# Side-chain replacements in a nanobody against a PrtN family protein

A helical glutamate near the C terminus marked the binding site on the target, a pyocin activator PrtN family protein from Pseudomonadota. No binder described here was made or assayed; all structures and binding effects were computed.

Target sequence: MSISLREAFLDAILDGTLGKGLLVTRQEVIALFPGFSENYKKVFLSNSEMSTATHSPTYKKFTQRVSDGIYRVHPQVLVERLSEREQQLAG

Starting nanobody (VHH): QLQLVESGGGLVQAGGSLRLSCTASGSVAVMGWFRQGPGKEREFVASIAVNVDITYYVDSVKGRFTISRDNAKNTLYLQMNSLKSEDTAVYYCAARRIGVPSYQYHWGKGTRVTVSS

Modelled complex:
């Protein structure tokens, strides 16, 4: 079963191989995930961007642009991904 | 080889508090605590993703236990308050290394916590 770019991205943040704290760059996503198309990687962070009217993430919308090519990941999706991984590792 | 050394276990009365410590010998991405009560399977308690300071707790300990970390000492803590007899277990420190994702924890030897009525 292949892992999604979303899962690989969140796992890389949790595993300390991507980003500085909650800040990530488009270039990091392009550089780090060789199993995904270049076009998909280029737009991943912007396509995951939350609307300006909301403060809560969804499954598909969980980044906020802070400047060109730099995004903040909402911590709630990292908590949820950590919980998923810990439940899998415990079982 | 990553080594994890726990301390702080002991005997405490219900309602009491105890603080567990775990020092890792090398770099870690995630650290956490698991526990195994008498006749039970090992269960997750709490974890922290070090680089983002994101924590997760099992529901039964929320509000009573606090996981934290001293990054300079590479040491994980579990502050356990309002202890109940159900918290009696051997508590294991666990960690995953930085790098390519690994779904396998490295484990400490464990420290025993006994909560008496």
């Amino acid at each position: 079963m292949s892992i999604s770019l979303r899962e690989a991205f969140l796992d890389a943040i949790l595993d300390g191989t991507l980003g500085k704290g909650l800040l990530v760059t488009r270039q990091e996503v392009i550089a780090l995930f060789p199993g995904f198309s270049e076009n998909y990687k280029k737009v991943f962070l912007s396509n995951s961007e939350m609307s300006t009217a909301t403060h809560s993430p969804t499954y598909k919308k969980f980044t906020q642009r802070v400047s060109d090519g730099i995004y903040r990941v909402h911590p709630q999706v990292l908590v949820e991904r950590l919980s998923e991984r810990e439940q899998q590792l415990a079982g | 080889q990553l080594q994890l050394v726990e301390s702080g276990g002991g005997l405490v009365q219900a309602g009491g508090s105890l603080r567990l410590s775990c020092t890792a010998s090398g770099s870690v991405a995630v650290m956490g605590w698991f526990r195994q009560g008498p006749g039970k399977e090992r269960e997750f308690v709490a974890s922290i993703a070090v680089n983002v300071d994101i924590t997760y707790y099992v529901d039964s300990v929320k509000g009573r236990f606090t996981i934290s970390r001293d990054n300079a000492k590479n040491t994980l803590y579990l502050q356990m308050n309002s202890l109940k007899s159900e918290d009696t277990a051997v508590y294991y420190c666990a960690a995953r290394r930085i790098g390519v994702p690994s779904y396998q924890y490295h484990w400490g030897k464990g420290t025993r916590v006994t909560v008496s009525s």

Numbering is sequential along each chain and follows no antibody scheme. Initially, that glutamate, target Glu86, was surrounded by binder Phe44, Ser47, Tyr56, Arg96 and Tyr105. Binder Val52 and Ile54 covered nonpolar surface, while Ala29 lay against target Asp15. Each mutant was built from, and compared with, the best design so far.

## I98S and G99Y

I98S with G99Y rendered the nanobody a far less potent binder in the prediction. Binder Ile98 and Gly99 had only grazed the target around Asp15, and the mutant could not be placed reliably. Tyrosine may have crowded that surface, but neither replacement was isolated.

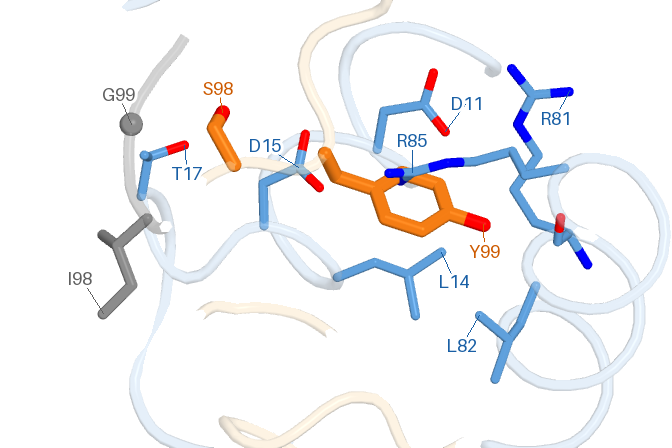
I98S and G99Y overlaid on the earlier pose near target Asp15 and Thr17, with old side chains gray, new ones orange and target residues blue. Each close-up shows one of several predicted models, with close polar atoms joined by dashes; the discussion ignores those that don't recur across predictions.

## A29S

Swapping in A29S left an about equally good predicted binder, and it was not kept. Like alanine, serine rested against target Asp15. Elsewhere, binder Gly99 gained a backbone hydrogen bond to Asp15, while binder Arg96 lost its packing against target Leu89.

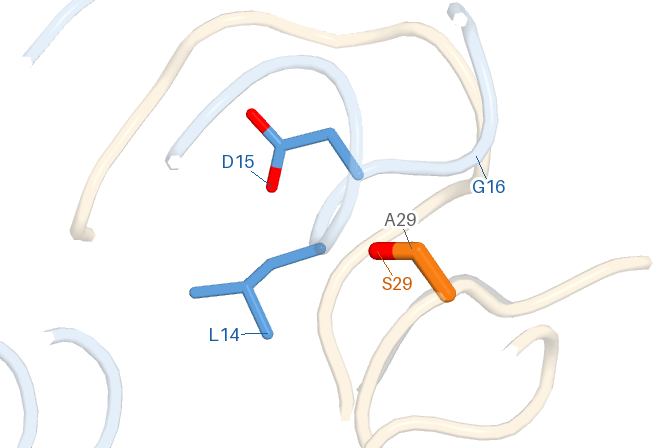
A29S beside target Leu14, Asp15 and Gly16.

## I54V

With I54V, the nanobody was predicted to bind much like the best design so far, which stayed unchanged. The shorter valine retained target Leu78 and Val79 but gave up Pro75, suggesting that isoleucine's extra carbon was dispensable.

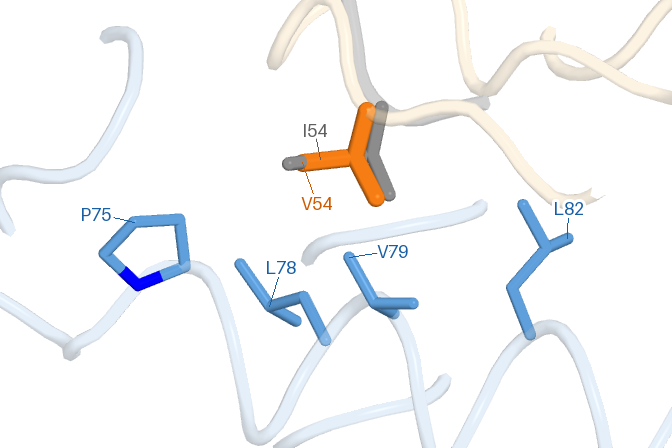
I54V with target Pro75, Leu78 and Val79.

## I54R and Y105H

Computed binding with I54R and Y105H worsened greatly, and no dependable pose emerged. Arginine would bring charge to the nonpolar target patch that binder Ile54 had covered, and histidine might not reproduce tyrosine's hydrogen bond to target Glu86. Either could have been responsible.

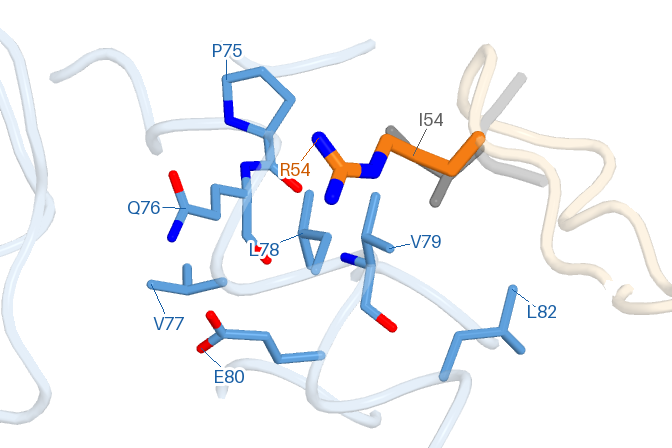
I54R overlaid on the earlier pose near target Pro75, Leu78 and Val79.

## I54M and Y103F

Per the model, I54M with Y103F probably impaired recognition severely, leaving the binder's placement uncertain. Flexible methionine may have fitted target Leu78 and Val79 less well than a branched residue. Binder Tyr103 had made only glancing contacts, so the cause remained unclear.

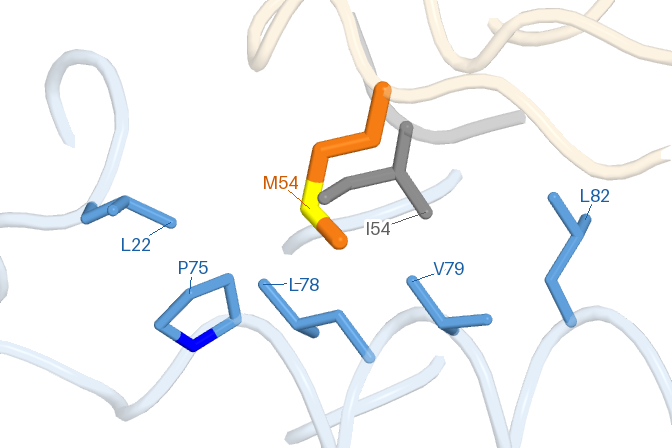
I54M among target Leu22, Pro75, Leu78 and Val79.

## I98P

Applied to the best design so far, I98P was predicted to be binding-neutral and was not retained. Isoleucine had brushed target Asp15 and Gly16, and proline brushed Asp15 and Thr17, consistent with a peripheral position.

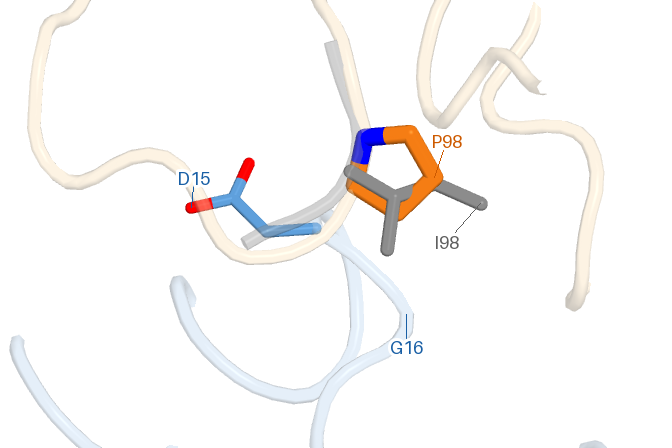
I98P near target Asp15 and Gly16.

## R96M and G99Y

R96M with G99Y rendered the binder less potent in the model, with no trustworthy pose. Uncharged methionine could not preserve the salt bridge from binder Arg96 to target Glu86, although the added bulk near target Asp15 may also have contributed.

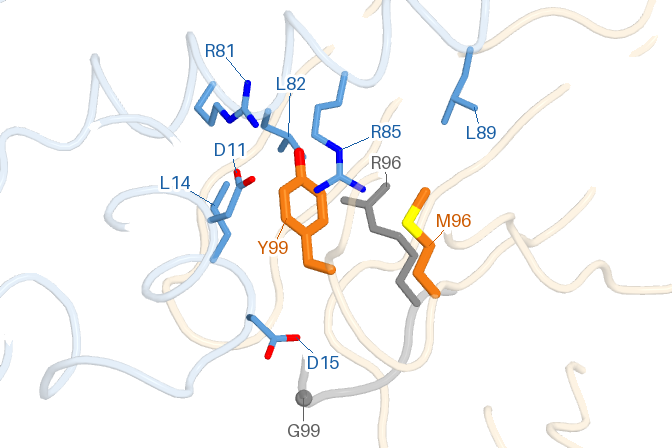
R96M and G99Y with target Asp15, Arg85 and Leu89.

## R96Y

Swapping in R96Y alone left a far weaker predicted binder, with an unresolved pose. Binder Arg96 had paired with target Glu86 and leaned on Leu89. Its positive charge was apparently useful despite the like charge of target Arg85 nearby.

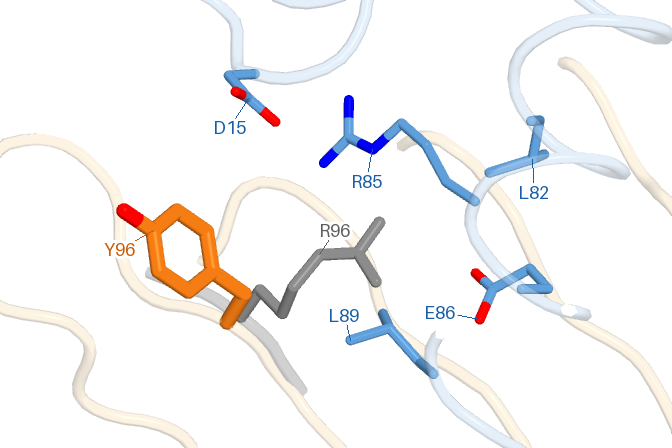
R96Y overlaid on the earlier pose near target Arg85, Glu86 and Leu89.

## R96I

With R96I, the nanobody was expected to bind far more loosely, and its position was again uncertain. Isoleucine offered nonpolar surface, but presumably lacked both the reach and the charge to engage target Glu86.

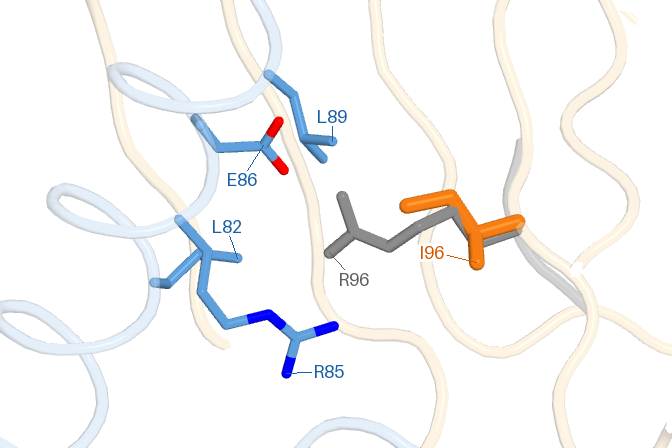
R96I overlaid on the earlier pose near target Leu82, Arg85 and Glu86.

## V52T and R96W

Predicted binding with V52T and R96W worsened sharply, and no convincing complex formed. Threonine added a hydroxyl where valine had met target Gly21 and Leu22, while tryptophan removed the charge facing target Glu86. The single replacements at binder position 96 suggested that the latter could have sufficed.

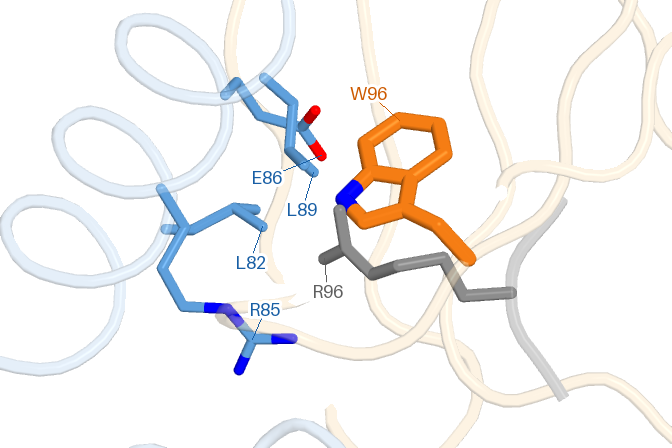
R96W overlaid on the earlier pose near target Arg85, Glu86 and Leu89.

## S47I and Y105F

Per the model, S47I with Y105F probably caused a large loss of recognition, with no reliable pose. Each replacement removed a hydroxyl that had hydrogen-bonded to target Glu86, plausibly leaving its carboxylate in overly nonpolar surroundings.

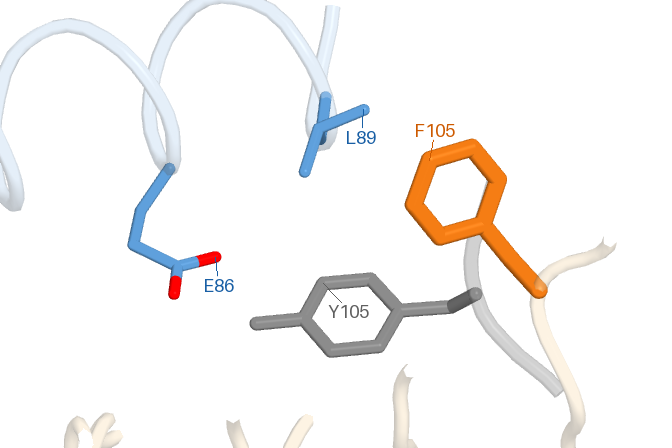
Y105F overlaid on the earlier pose near target Glu86 and Leu89.

## I54V and Y103S

Applied together, I54V and Y103S favored predicted binding, and both were carried forward. Valine again met target Leu78 and Val79. Binder Tyr103 had skimmed target Asp11, Arg81 and Leu89, whereas serine made no persistent contact. Binder Gly99 gained a backbone hydrogen bond to target Asp15, and binder Arg96 lost its salt bridge, so that pairing was not essential in every pose. Because I54V alone had been neutral, the gain pointed to Y103S or the combination, perhaps through resettling of the binder loop.

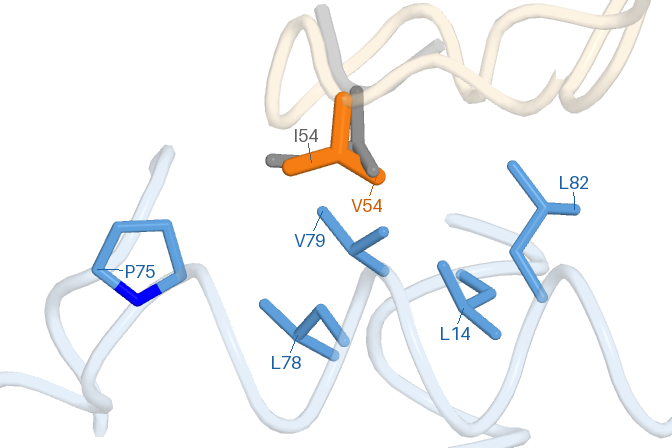
I54V among target Pro75, Leu78, Val79 and Leu82.

## A29S revisited

A29S now rendered the binder more potent in the prediction and was kept. Serine lay against target Asp15 as alanine had, so the contacts did not explain the gain. Its earlier neutrality suggested a dependence on the surrounding sequence.

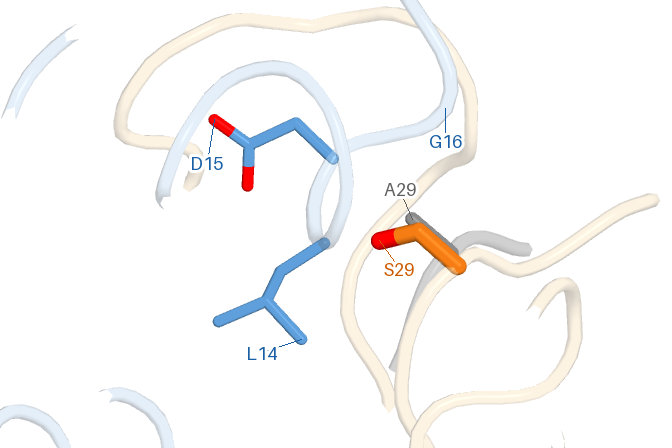
A29S next to target Leu14, Asp15 and Gly16.

## A49S and S102G

Swapping in A49S and S102G left a much weaker binder in the model. Binder position 49 stayed in marginal contact with target Leu14 and Leu82, but position 102 lost its backbone hydrogen bond to target Asp15. Glycine may have loosened the loop, or the new hydroxyl may have suited the leucines poorly.

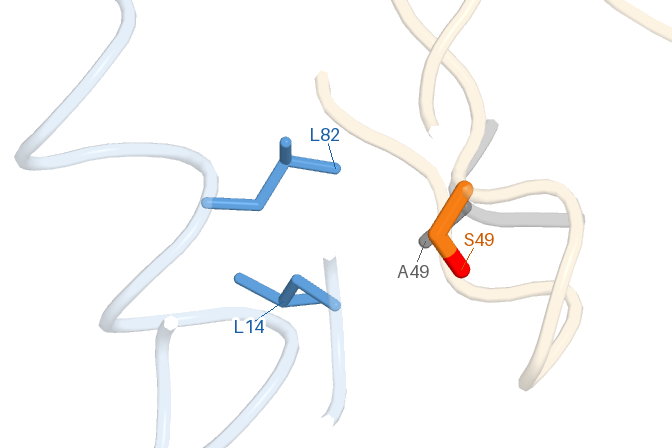
A49S near target Leu14 and Leu82.

## Y56H and G99V

With Y56H and G99V, the nanobody was predicted to bind much more loosely. Binder Tyr56 had spanned target Leu82, Ser83 and Glu86 and hydrogen-bonded to Gln87; histidine packed and bonded only with Ser83. Valine lost the backbone hydrogen bond to target Asp15, perhaps because it required a conformation easier for glycine. New packing of binder Asn51 against target Gly16 did not compensate.

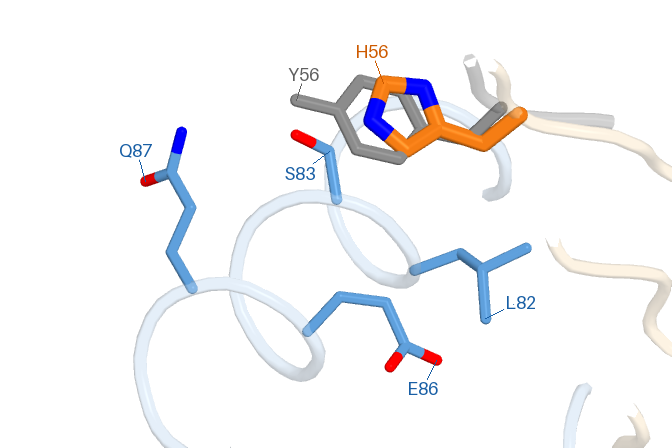
Y56H with target Leu82, Ser83, Glu86 and Gln87.

## I98A

Computed binding with I98A held, and the replacement was not adopted. Faint contact with target Asp15 persisted while that with Gly16 disappeared, again suggesting that this side chain contributed little.

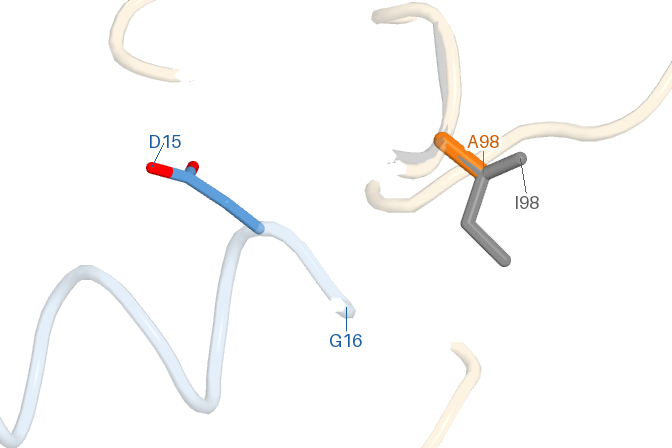
I98A near target Asp15 and Gly16.

## T55I and Y105R

Per the model, T55I with Y105R probably enhanced recognition, and both were retained. Binder Tyr105 had hydrogen-bonded to target Glu86 and rested on it and Leu89. Arginine instead formed a salt bridge with Glu86 and hydrogen bonds to the target backbone at Arg85, Glu86, Gln88 and Leu89. The salt bridge from binder Arg96 also returned.

Arginine suits the C-terminal end of a helix, where exposed carbonyls can accept its hydrogen bonds. Since binder position 55 only grazed the target before and after, Y105R was the likelier contributor, though it was not isolated.

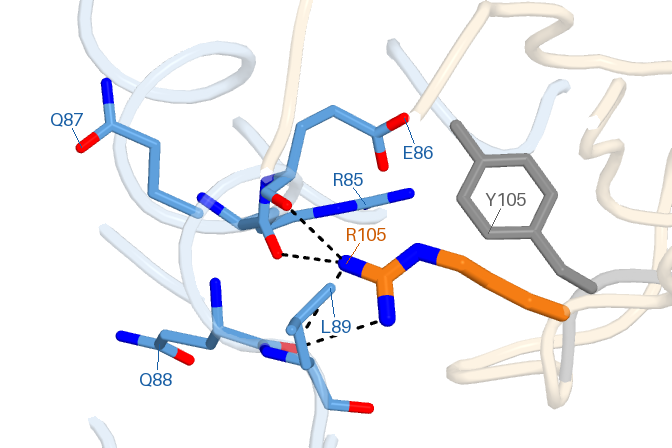
Y105R with target Arg85, Glu86, Gln88 and Leu89.

## I48A and R96L

Applied to the best design so far, I48A with R96L strongly disfavored predicted binding. Leucine lost the salt bridge to target Glu86, and alanine lost a slight contact with target Leu82. Binder Val52, Val54 and Pro101 also stopped packing against target Leu78, Pro75 and Thr17, respectively, suggesting a wider shift of the interface.

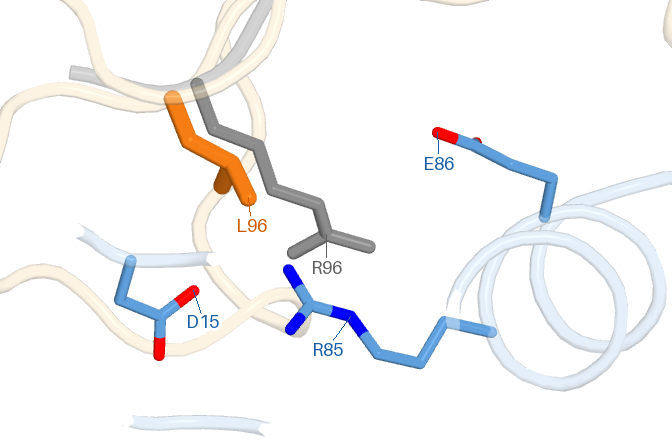
R96L near target Asp15, Arg85 and Glu86.

## The design combining A29S, I54V, T55I, Y103S and Y105R

The best design overall carried these five replacements. It was predicted to bind far better than the starting nanobody, with a confidently modelled interface.

Final sequence: QLQLVESGGGLVQAGGSLRLSCTASGSVSVMGWFRQGPGKEREFVASIAVNVDVIYYVDSVKGRFTISRDNAKNTLYLQMNSLKSEDTAVYYCAARRIGVPSSQRHWGKGTRVTVSS

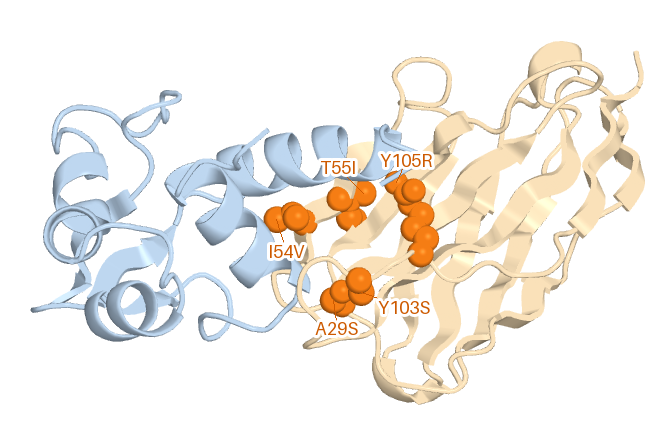
The final complex, with the target pale blue, the binder pale orange and side chains differing from the start as orange spheres.

The predictions favored positive charge and hydrogen-bond donors around target Glu86, supplied by binder Arg96, Arg105 and Ser47. They favored compact, branched residues at binder positions 52 and 54 against target Leu22, Pro75, Leu78 and Val79, with binder Tyr56 reaching target Gln87. At target Asp15, the preferred arrangement combined binder Ser29 with backbone hydrogen bonds from Gly99 and Ser102. Nearby, binder position 103 accommodated a small serine, and position 98 tolerated proline or alanine.

The clearest change to avoid was replacing binder Arg96 with a nonpolar or aromatic residue. The predictions also disfavored long side chains at binder position 54, bulk at 99, histidine at 56, glycine at 102 and removal of the donors around target Glu86, although each of these cautions rested on paired replacements.